The target is probable prefoldin subunit 6 from Chromadorea, a class of nematodes, and the sequence used here may represent a single domain of it. Prefoldin is a chaperone complex that delivers unfolded proteins to a chaperonin.

Target sequence: MGDFVINKFDEELAKYKRFEKDREKNIRNRQKLEGQLTENKLVKTELDLLEEGATVYKLIGPVLFKQDLTEAKQNVEKRIDYIIAEISRLEQAIADAATKQENQKQTVMRLQNAVTQRFRTK

The site has two parts. One is a helical face running from Arg28 to Glu46, basic at one end (Arg28, Lys32) and acidic toward the other (Glu39, Glu46), with Gly35 in between. The other is a pair of strands carrying Tyr57, Leu59 and Leu64, joined by a turn at Gly61 and Pro62. The binder is a 72-residue minibinder.

Starting binder sequence: GLTPKQRKQARIIALRAEIRRLIRENGYPNGILVVLDDEPIEEDAIRRAIKDPRLQARLLRLAREAAAVLRQ

Computed backbone of the complex, before any changes:
Amino acid sequence: MGDFVINKFDEELAKYKRFEKDREKNIRNRQKLEGQLTENKLVKTELDLLEEGATVYKLIGPVLFKQDLTEAKQNVEKRIDYIIAEISRLEQAIADAATKQENQKQTVMRLQNAVTQRFRTK
Amino acid sequence: GLTPKQRKQARIIALRAEIRRLIRENGYPNGILVVLDDEPIEEDAIRRAIKDPRLQARLLRLAREAAAVLRQ
Repeated sequence: MGDFVINKFDEELAKYKRFEKDREKNIRNRQKLEGQLTENKLVKTELDLLEEGATVYKLIGPVLFKQDLTEAKQNVEKRIDYIIAEISRLEQAIADAATKQENQKQTVMRLQNAVTQRFRTK
Repeated sequence: GLTPKQRKQARIIALRAEIRRLIRENGYPNGILVVLDDEPIEEDAIRRAIKDPRLQARLLRLAREAAAVLRQ
């Protein structure tokens, strides 16, 4: 019983640190997807420069795979759309986490003050 | 500023783009290589596909540089 406020402070501080860690992970994931988006847009531009009927090859490991040009364009476009949607999802999650972090920071600060007050009163 | 992971990713993207450019500009084969994200560039595939010794050597140097960047 005597350590209830200290235990609650520790619990809420751990939640704050978890929100911070999750937000940082989502920021890193968004940055990776932004790089992937850049590369896929470059590939789309290069595919659009090819003449109709051109043969496209994919290099996957040690193997060149022949791929239909129309299908290659469609696959890259679908991938670009997927990446854009995933970046939007991550941006929303980052914003939500920022709100939760701020609310949790206020809770931790209130508990810090309560801990301080408890040790000042007799 | 760019994080170390962002610099690594940007360098890999640039190396892949240079490989695609060299293959396209030397007319070999008809079409363009589509490189999937985070996949290594295999030297054996270059040796099988590119028979011009000068072009092959240039592509192998770029692939080795990309592999070195990928090794963390």

In the starting design, the binder's first helix lies along the target's helical face, the loop after it makes backbone hydrogen bonds to target Thr55 and Tyr57, and the second helix sits by the target's turn. All structures and binding outcomes described here are computational estimates, and none has been measured. Each mutant is made from, and compared with, the best design so far, called the reference.

The predicted affinity of the D37T mutant, set against the starting design, comes out behind. Asp37, in the binder's loop, forms a salt bridge with target Arg79, whereas the neutral threonine only grazes Arg79 and Glu39. New contacts from the first helix to target Val43 and Leu50 apparently do not make up for the lost charge pair.

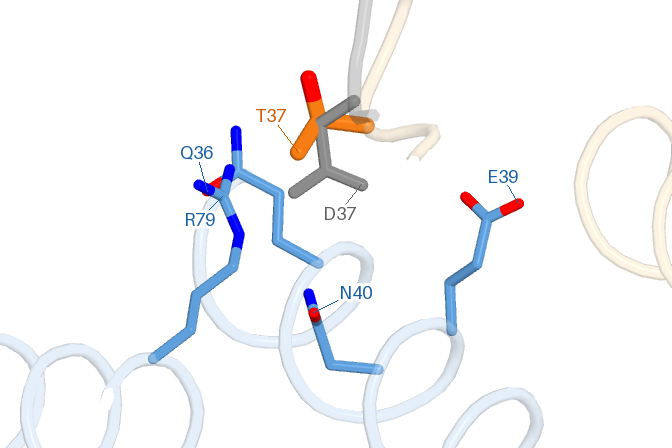
D37T is shown with the old side chain in gray, the new one in orange, and target Gln36, Glu39, Asn40 and Arg79 in blue. In every panel, a dashed line is a polar contact in that particular model; only those that persist from model to model count as bonds in the text.

Following I13L, the binder is predicted to bind the target much more weakly. Ile13, on the first helix, rests against target Gly35 and Glu39, and with leucine there the binder cannot be placed reliably. The two side chains have the same size and differ in where they branch, which suggests that the shallow surface over the glycine demands a particular shape.

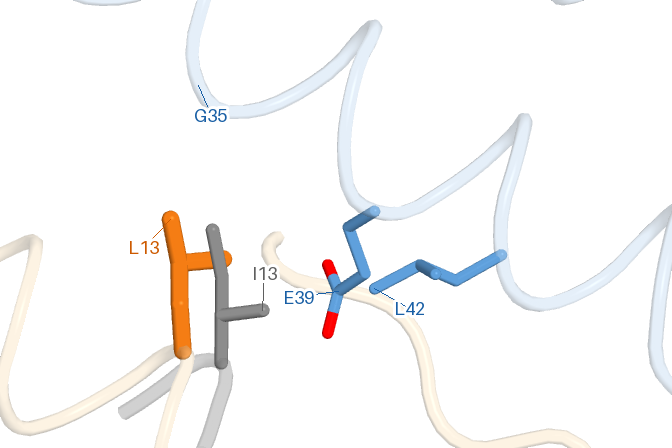
The I13L replacement is shown with target Gly35, Glu39 and Leu42.

The binder with R20Y is expected to bind far less avidly than the reference. Arg20, further along the first helix, lies against target Glu46 and forms a salt bridge with it. The mutant yields no trustworthy model of the complex, plausibly because a rigid, neutral ring cannot stand in for a flexible positive side chain at the acidic end of the site.

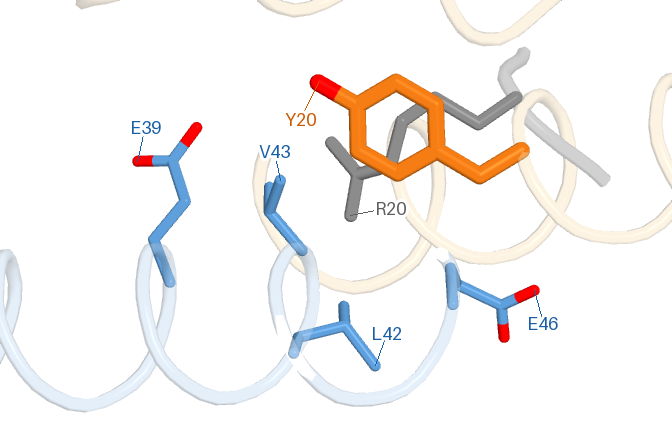
The R20Y replacement is shown with target Glu39, Leu42, Val43 and Glu46.

In computed affinity, the Q9Y mutant comes out about even with the reference. Gln9 of the first helix touches target Lys32 and Gly35 and hydrogen-bonds to the Lys32 backbone. Tyrosine gives up that bond and lies against Gln31 and Lys32, while binder Ile13 picks up target Thr38. The gains and losses seem to cancel, and Gln9 is retained.

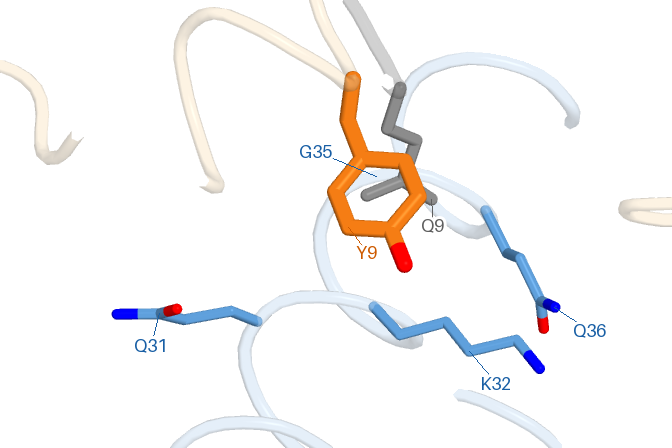
The Q9Y replacement is shown with target Gln31, Lys32, Gly35 and Gln36.

Following A49W, the modelled binding is stronger. Ala49, on the second helix, touches target Leu64. Tryptophan keeps that contact and adds a hydrogen bond to the backbone of target Pro62, so the indole probably helps by offering both a broad nonpolar face and a hydrogen-bond donor. The first helix also adjusts: binder Arg24 takes over the salt bridge to target Glu46 from Arg20, which now meets target Val43. Binder Glu42 loses its contact with Pro62. The A49W mutant becomes the reference.

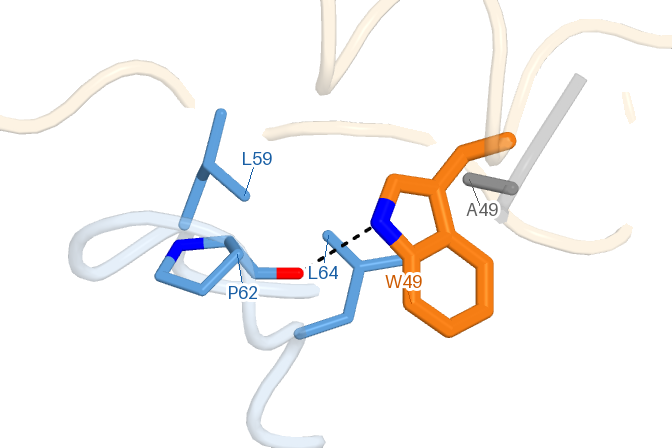
The A49W replacement is shown with target Leu59, Pro62 and Leu64.

With I13R, the binder is expected to hold the target far less avidly than the new reference. The replacement puts a long, charged side chain where isoleucine sits against target Gly35 and Glu39, and no dependable binding mode emerges. Although Glu39 might seem a natural partner for arginine, this result and I13L together point to a need for a close, compact fit.

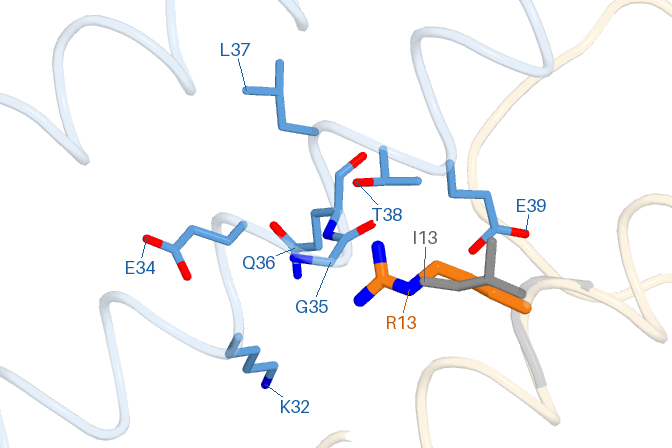
The I13R mutant is laid onto the reference pose, with target residues including Gly35, Thr38 and Glu39.

The predicted affinity of the L36R mutant falls far behind that of the reference. Leu36, in the binder's loop, only brushes target Asn40 and Val43, yet with arginine the placement of the binder becomes uncertain. Such light contacts do not explain so large an effect, though a long, charged group may be hard to accommodate between the loop and the target helix.

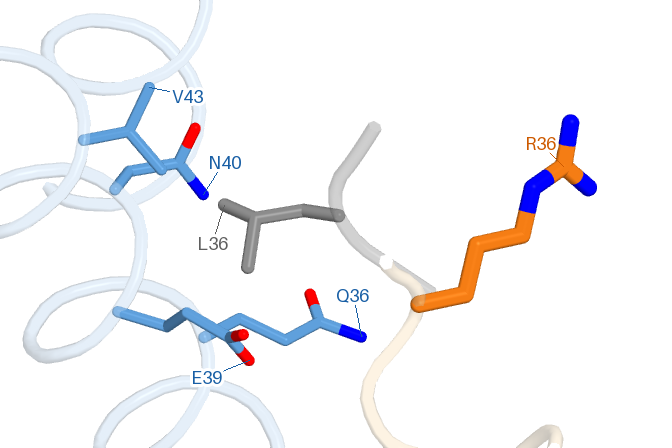
The L36R mutant is laid onto the reference pose, with target Gln36, Glu39, Asn40 and Val43.

Following R21F, the binder is computed to bind more weakly. Arg21 of the first helix is just within reach of target Glu46, and phenylalanine has no lasting contact with the target. Nearby, binder Arg20 regains its salt bridge to Glu46 but leaves Val43, and binder Arg24 stops packing against target Glu46 and Leu49, while binder Ala45 gains target Pro62. Removing a positive charge beside an acidic patch may account for the decline.

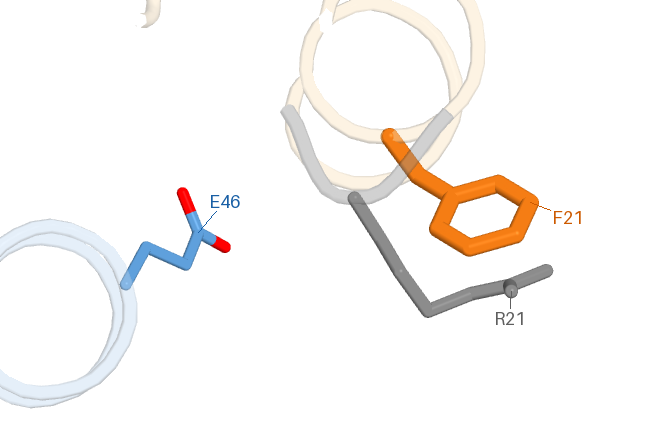
The R21F replacement is shown with target Glu46.

The binder with K5E is predicted to bind more avidly than the reference. Lys5, near the beginning of the first helix, has no stable partner in the reference, and in the starting design it lies close to the like-charged target Arg28. Glutamate settles against target Gln31, and its negative charge probably suits this basic end of the site better. Binder Ile13 gains target Thr38, Arg20 bridges to target Glu46 and Glu42 returns to target Pro62, while binder Arg24 and Ala45 lose some packing. The reference is now K5E/A49W.

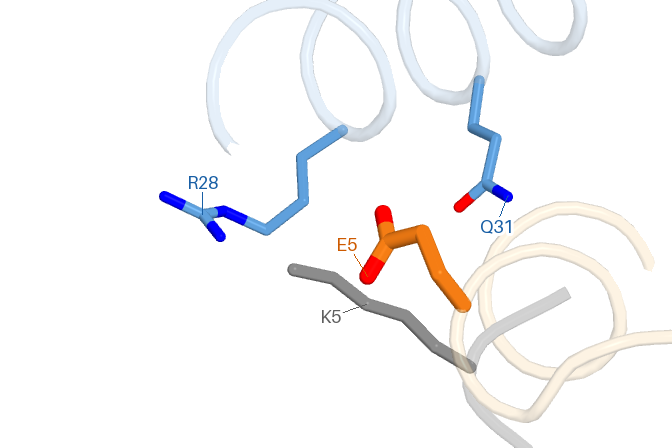
The K5E replacement is shown with target Arg28 and Gln31.

Set against this reference, the modelled affinity of the E42S mutant is about level. Glu42, in the binder's loop, lies on the target's turn at Gly61 and Pro62, which serine scarcely reaches. The glutamate's contact therefore seems to bring little net benefit, and the reference is unchanged.

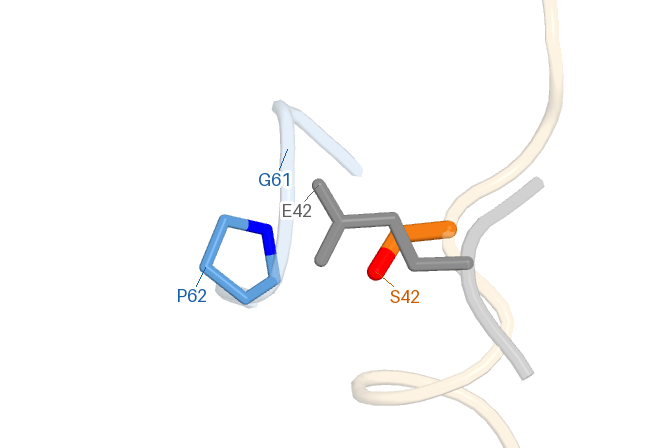
The E42S replacement is shown with target Gly61 and Pro62.

Following E42D, the binder is predicted to bind more strongly. Aspartate keeps the contacts with target Gly61 and Pro62, and binder Glu5 adds one with target Lys32. One reading is that aspartate is long enough to meet the turn, unlike serine, while having less flexibility to lose than glutamate, but the contacts alone do not settle this. The replacement is carried forward, making the reference K5E/E42D/A49W.

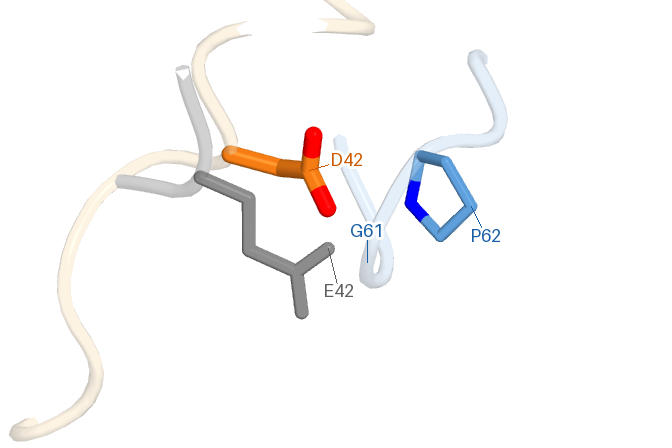
The E42D replacement is shown with target Gly61 and Pro62.

The binder with R20G is expected to bind much less avidly than the reference. Arg20 at this stage forms salt bridges with both target Glu39 and Glu46 and leans on Val43. Glycine can do none of this and also tends to destabilize helices, and the mutant has no convincing docked arrangement. As with R20Y, loss of the charge pairing is a likely cause.

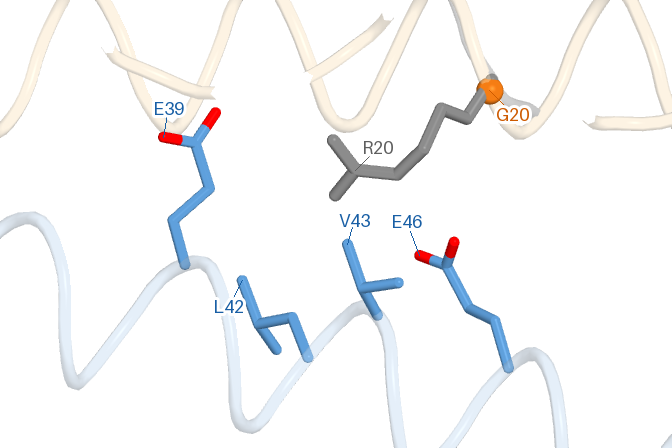
The R20G mutant is laid onto the reference pose, with target Glu39, Leu42, Val43 and Glu46.

The computed affinity of the A45L mutant trails that of the reference. Ala45, on the second helix, sits against target Pro62, whereas leucine reaches target Leu59 and Leu64 instead. Across the interface, binder Thr3 and Glu5 lose their hold on target Gln31, although Gln9 gains a hydrogen bond to the target's Lys32 backbone. The larger side chain may shift the binder enough that local hydrophobic packing costs contacts elsewhere.

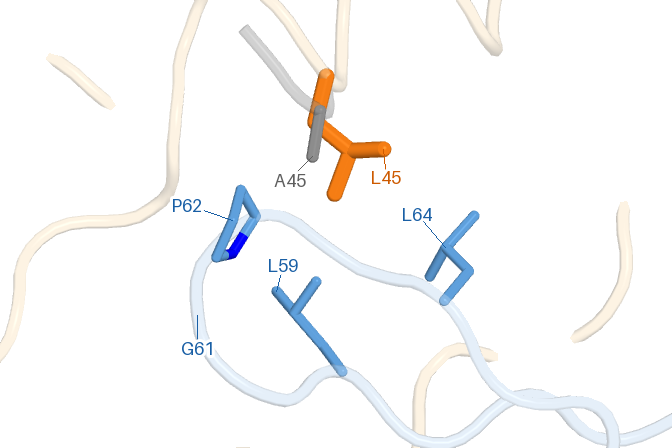
The A45L replacement is shown with target Leu59, Gly61, Pro62 and Leu64.

Following V35G, predicted binding is far weaker. Val35, in the binder's loop, makes no persistent contact with the target, so lost contacts cannot explain why the glycine mutant lacks a reliable binding mode. Valine favors an extended backbone, and it may keep the loop in a shape that the much more flexible glycine does not maintain.

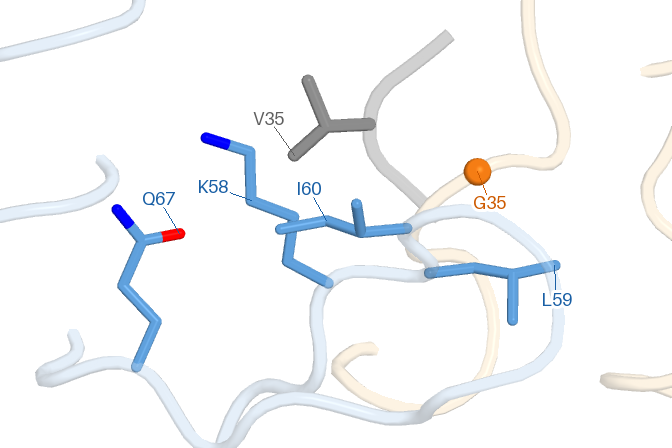
The V35G mutant is laid onto the reference pose, with target Lys58, Leu59, Ile60 and Gln67.

With L36V, the binder is expected to bind about as avidly as the reference. Loop residue Leu36 now rests against target Glu39, and valine does the same. A smaller aliphatic side chain appears sufficient here, but it offers no clear advantage and leucine stays.

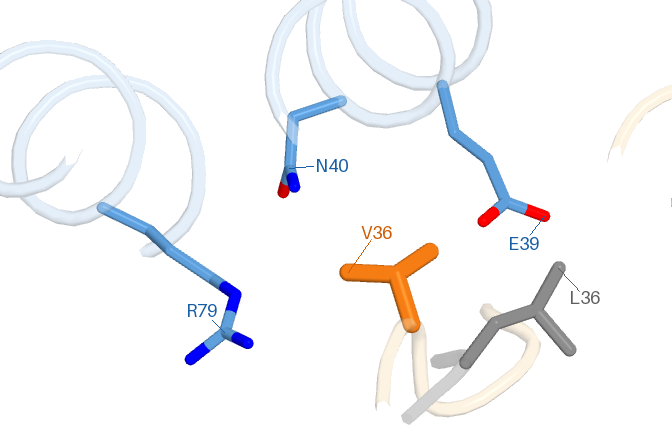
The L36V replacement is shown with target Glu39, Asn40 and Arg79.

The modelled affinity of the R16F mutant comes out far behind the reference. Arg16, on the first helix, forms a salt bridge with target Glu39, and with phenylalanine the complex cannot be modelled with confidence. The probable reason is that the replacement removes a charge partner from the middle of the site and puts a nonpolar ring beside the carboxylate.

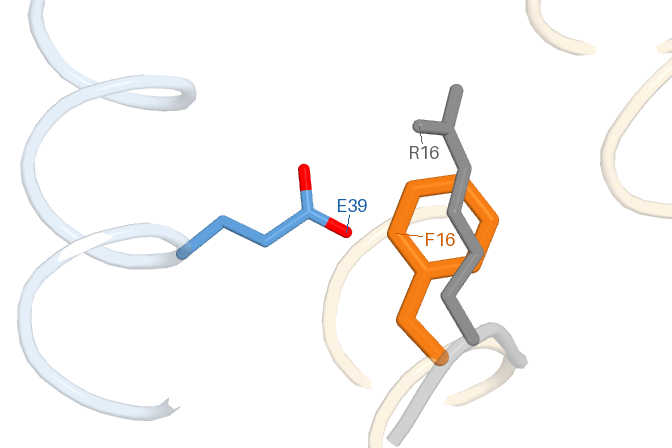
The R16F mutant is laid onto the reference pose, with target Glu39.

Following V35P, the binder is computed to bind much more weakly. Neither valine nor proline at this loop position engages the target steadily, but other contacts move. Binder Asn30 gains packing with target Leu50 and a backbone hydrogen bond to Tyr57, while binder Thr3 and Glu5 lose packing with target Gln31, and Glu5 also with Lys32. Together with V35G, this suggests that the backbone at position 35 helps to position the rest of the interface.

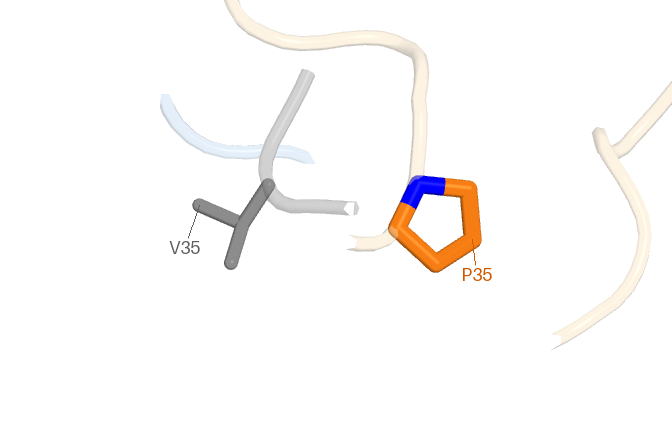
The V35P replacement is shown with the reference binder laid onto the mutant's pose and no target residue near enough to draw.

The binder with L36N is predicted to bind far less avidly than the reference. Leucine at this loop position lies against target Glu39, while asparagine, similar in size but polar, leaves the binder without a well-defined position. Since valine is tolerated and arginine is not, nonpolar character seems to matter more here than exact size.

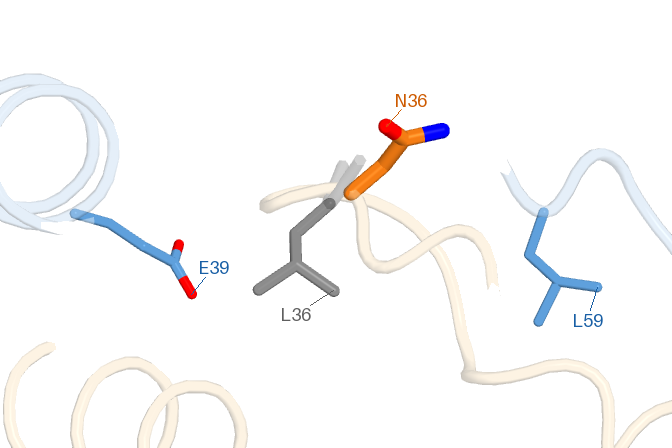
The L36N mutant is laid onto the reference pose, with target Glu39 and Leu59.

The best design overall is K5E/E42D/A49W. It is predicted to bind far better than the starting design, and its interface is modelled with confidence.

Final binder sequence: GLTPEQRKQARIIALRAEIRRLIRENGYPNGILVVLDDEPIDEDAIRRWIKDPRLQARLLRLAREAAAVLRQ

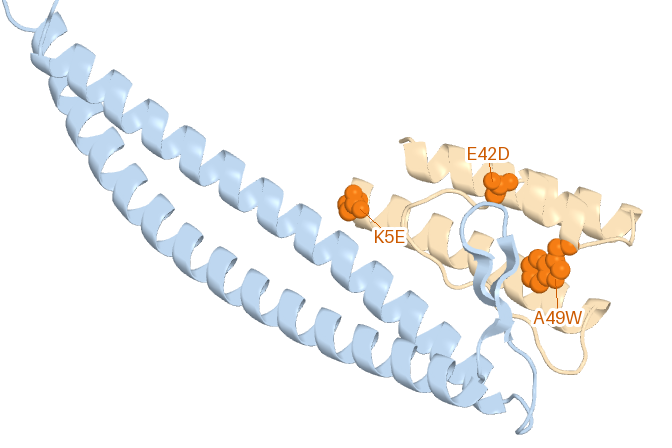
The final complex is shown with the target in pale blue, the binder in pale orange, and the side chains that differ from the start as orange spheres.

Against this target, the predictions favor a binder helix that complements the charges along the target helix. At the acidic end this means arginine at binder positions 16 and 20, both pairing with target Glu39 and the latter also with Glu46, with Arg21 retained nearby. At the basic end it means acidic residues, with binder Glu5 against target Gln31 and Lys32, and binder Asp38 bridging to Lys32. Between the two, isoleucine at position 13 covers target Gly35. At the target's turn and strands, the favored binder residues are a short aspartate at 42, a small alanine at 45 and a large tryptophan at 49, the last resting on target Leu64. In the binder's loop, the predictions favor valine at 35, an aliphatic side chain at 36 and aspartate at 37.

The changes to avoid, by the same predictions, are aromatic replacements for the arginines at 16, 20 and 21, glycine at 20, leucine or arginine at 13, polar or charged residues at 36, and added bulk at 45. Glycine and proline at 35 are also strongly disfavored, even though that position has no steady contact with the target.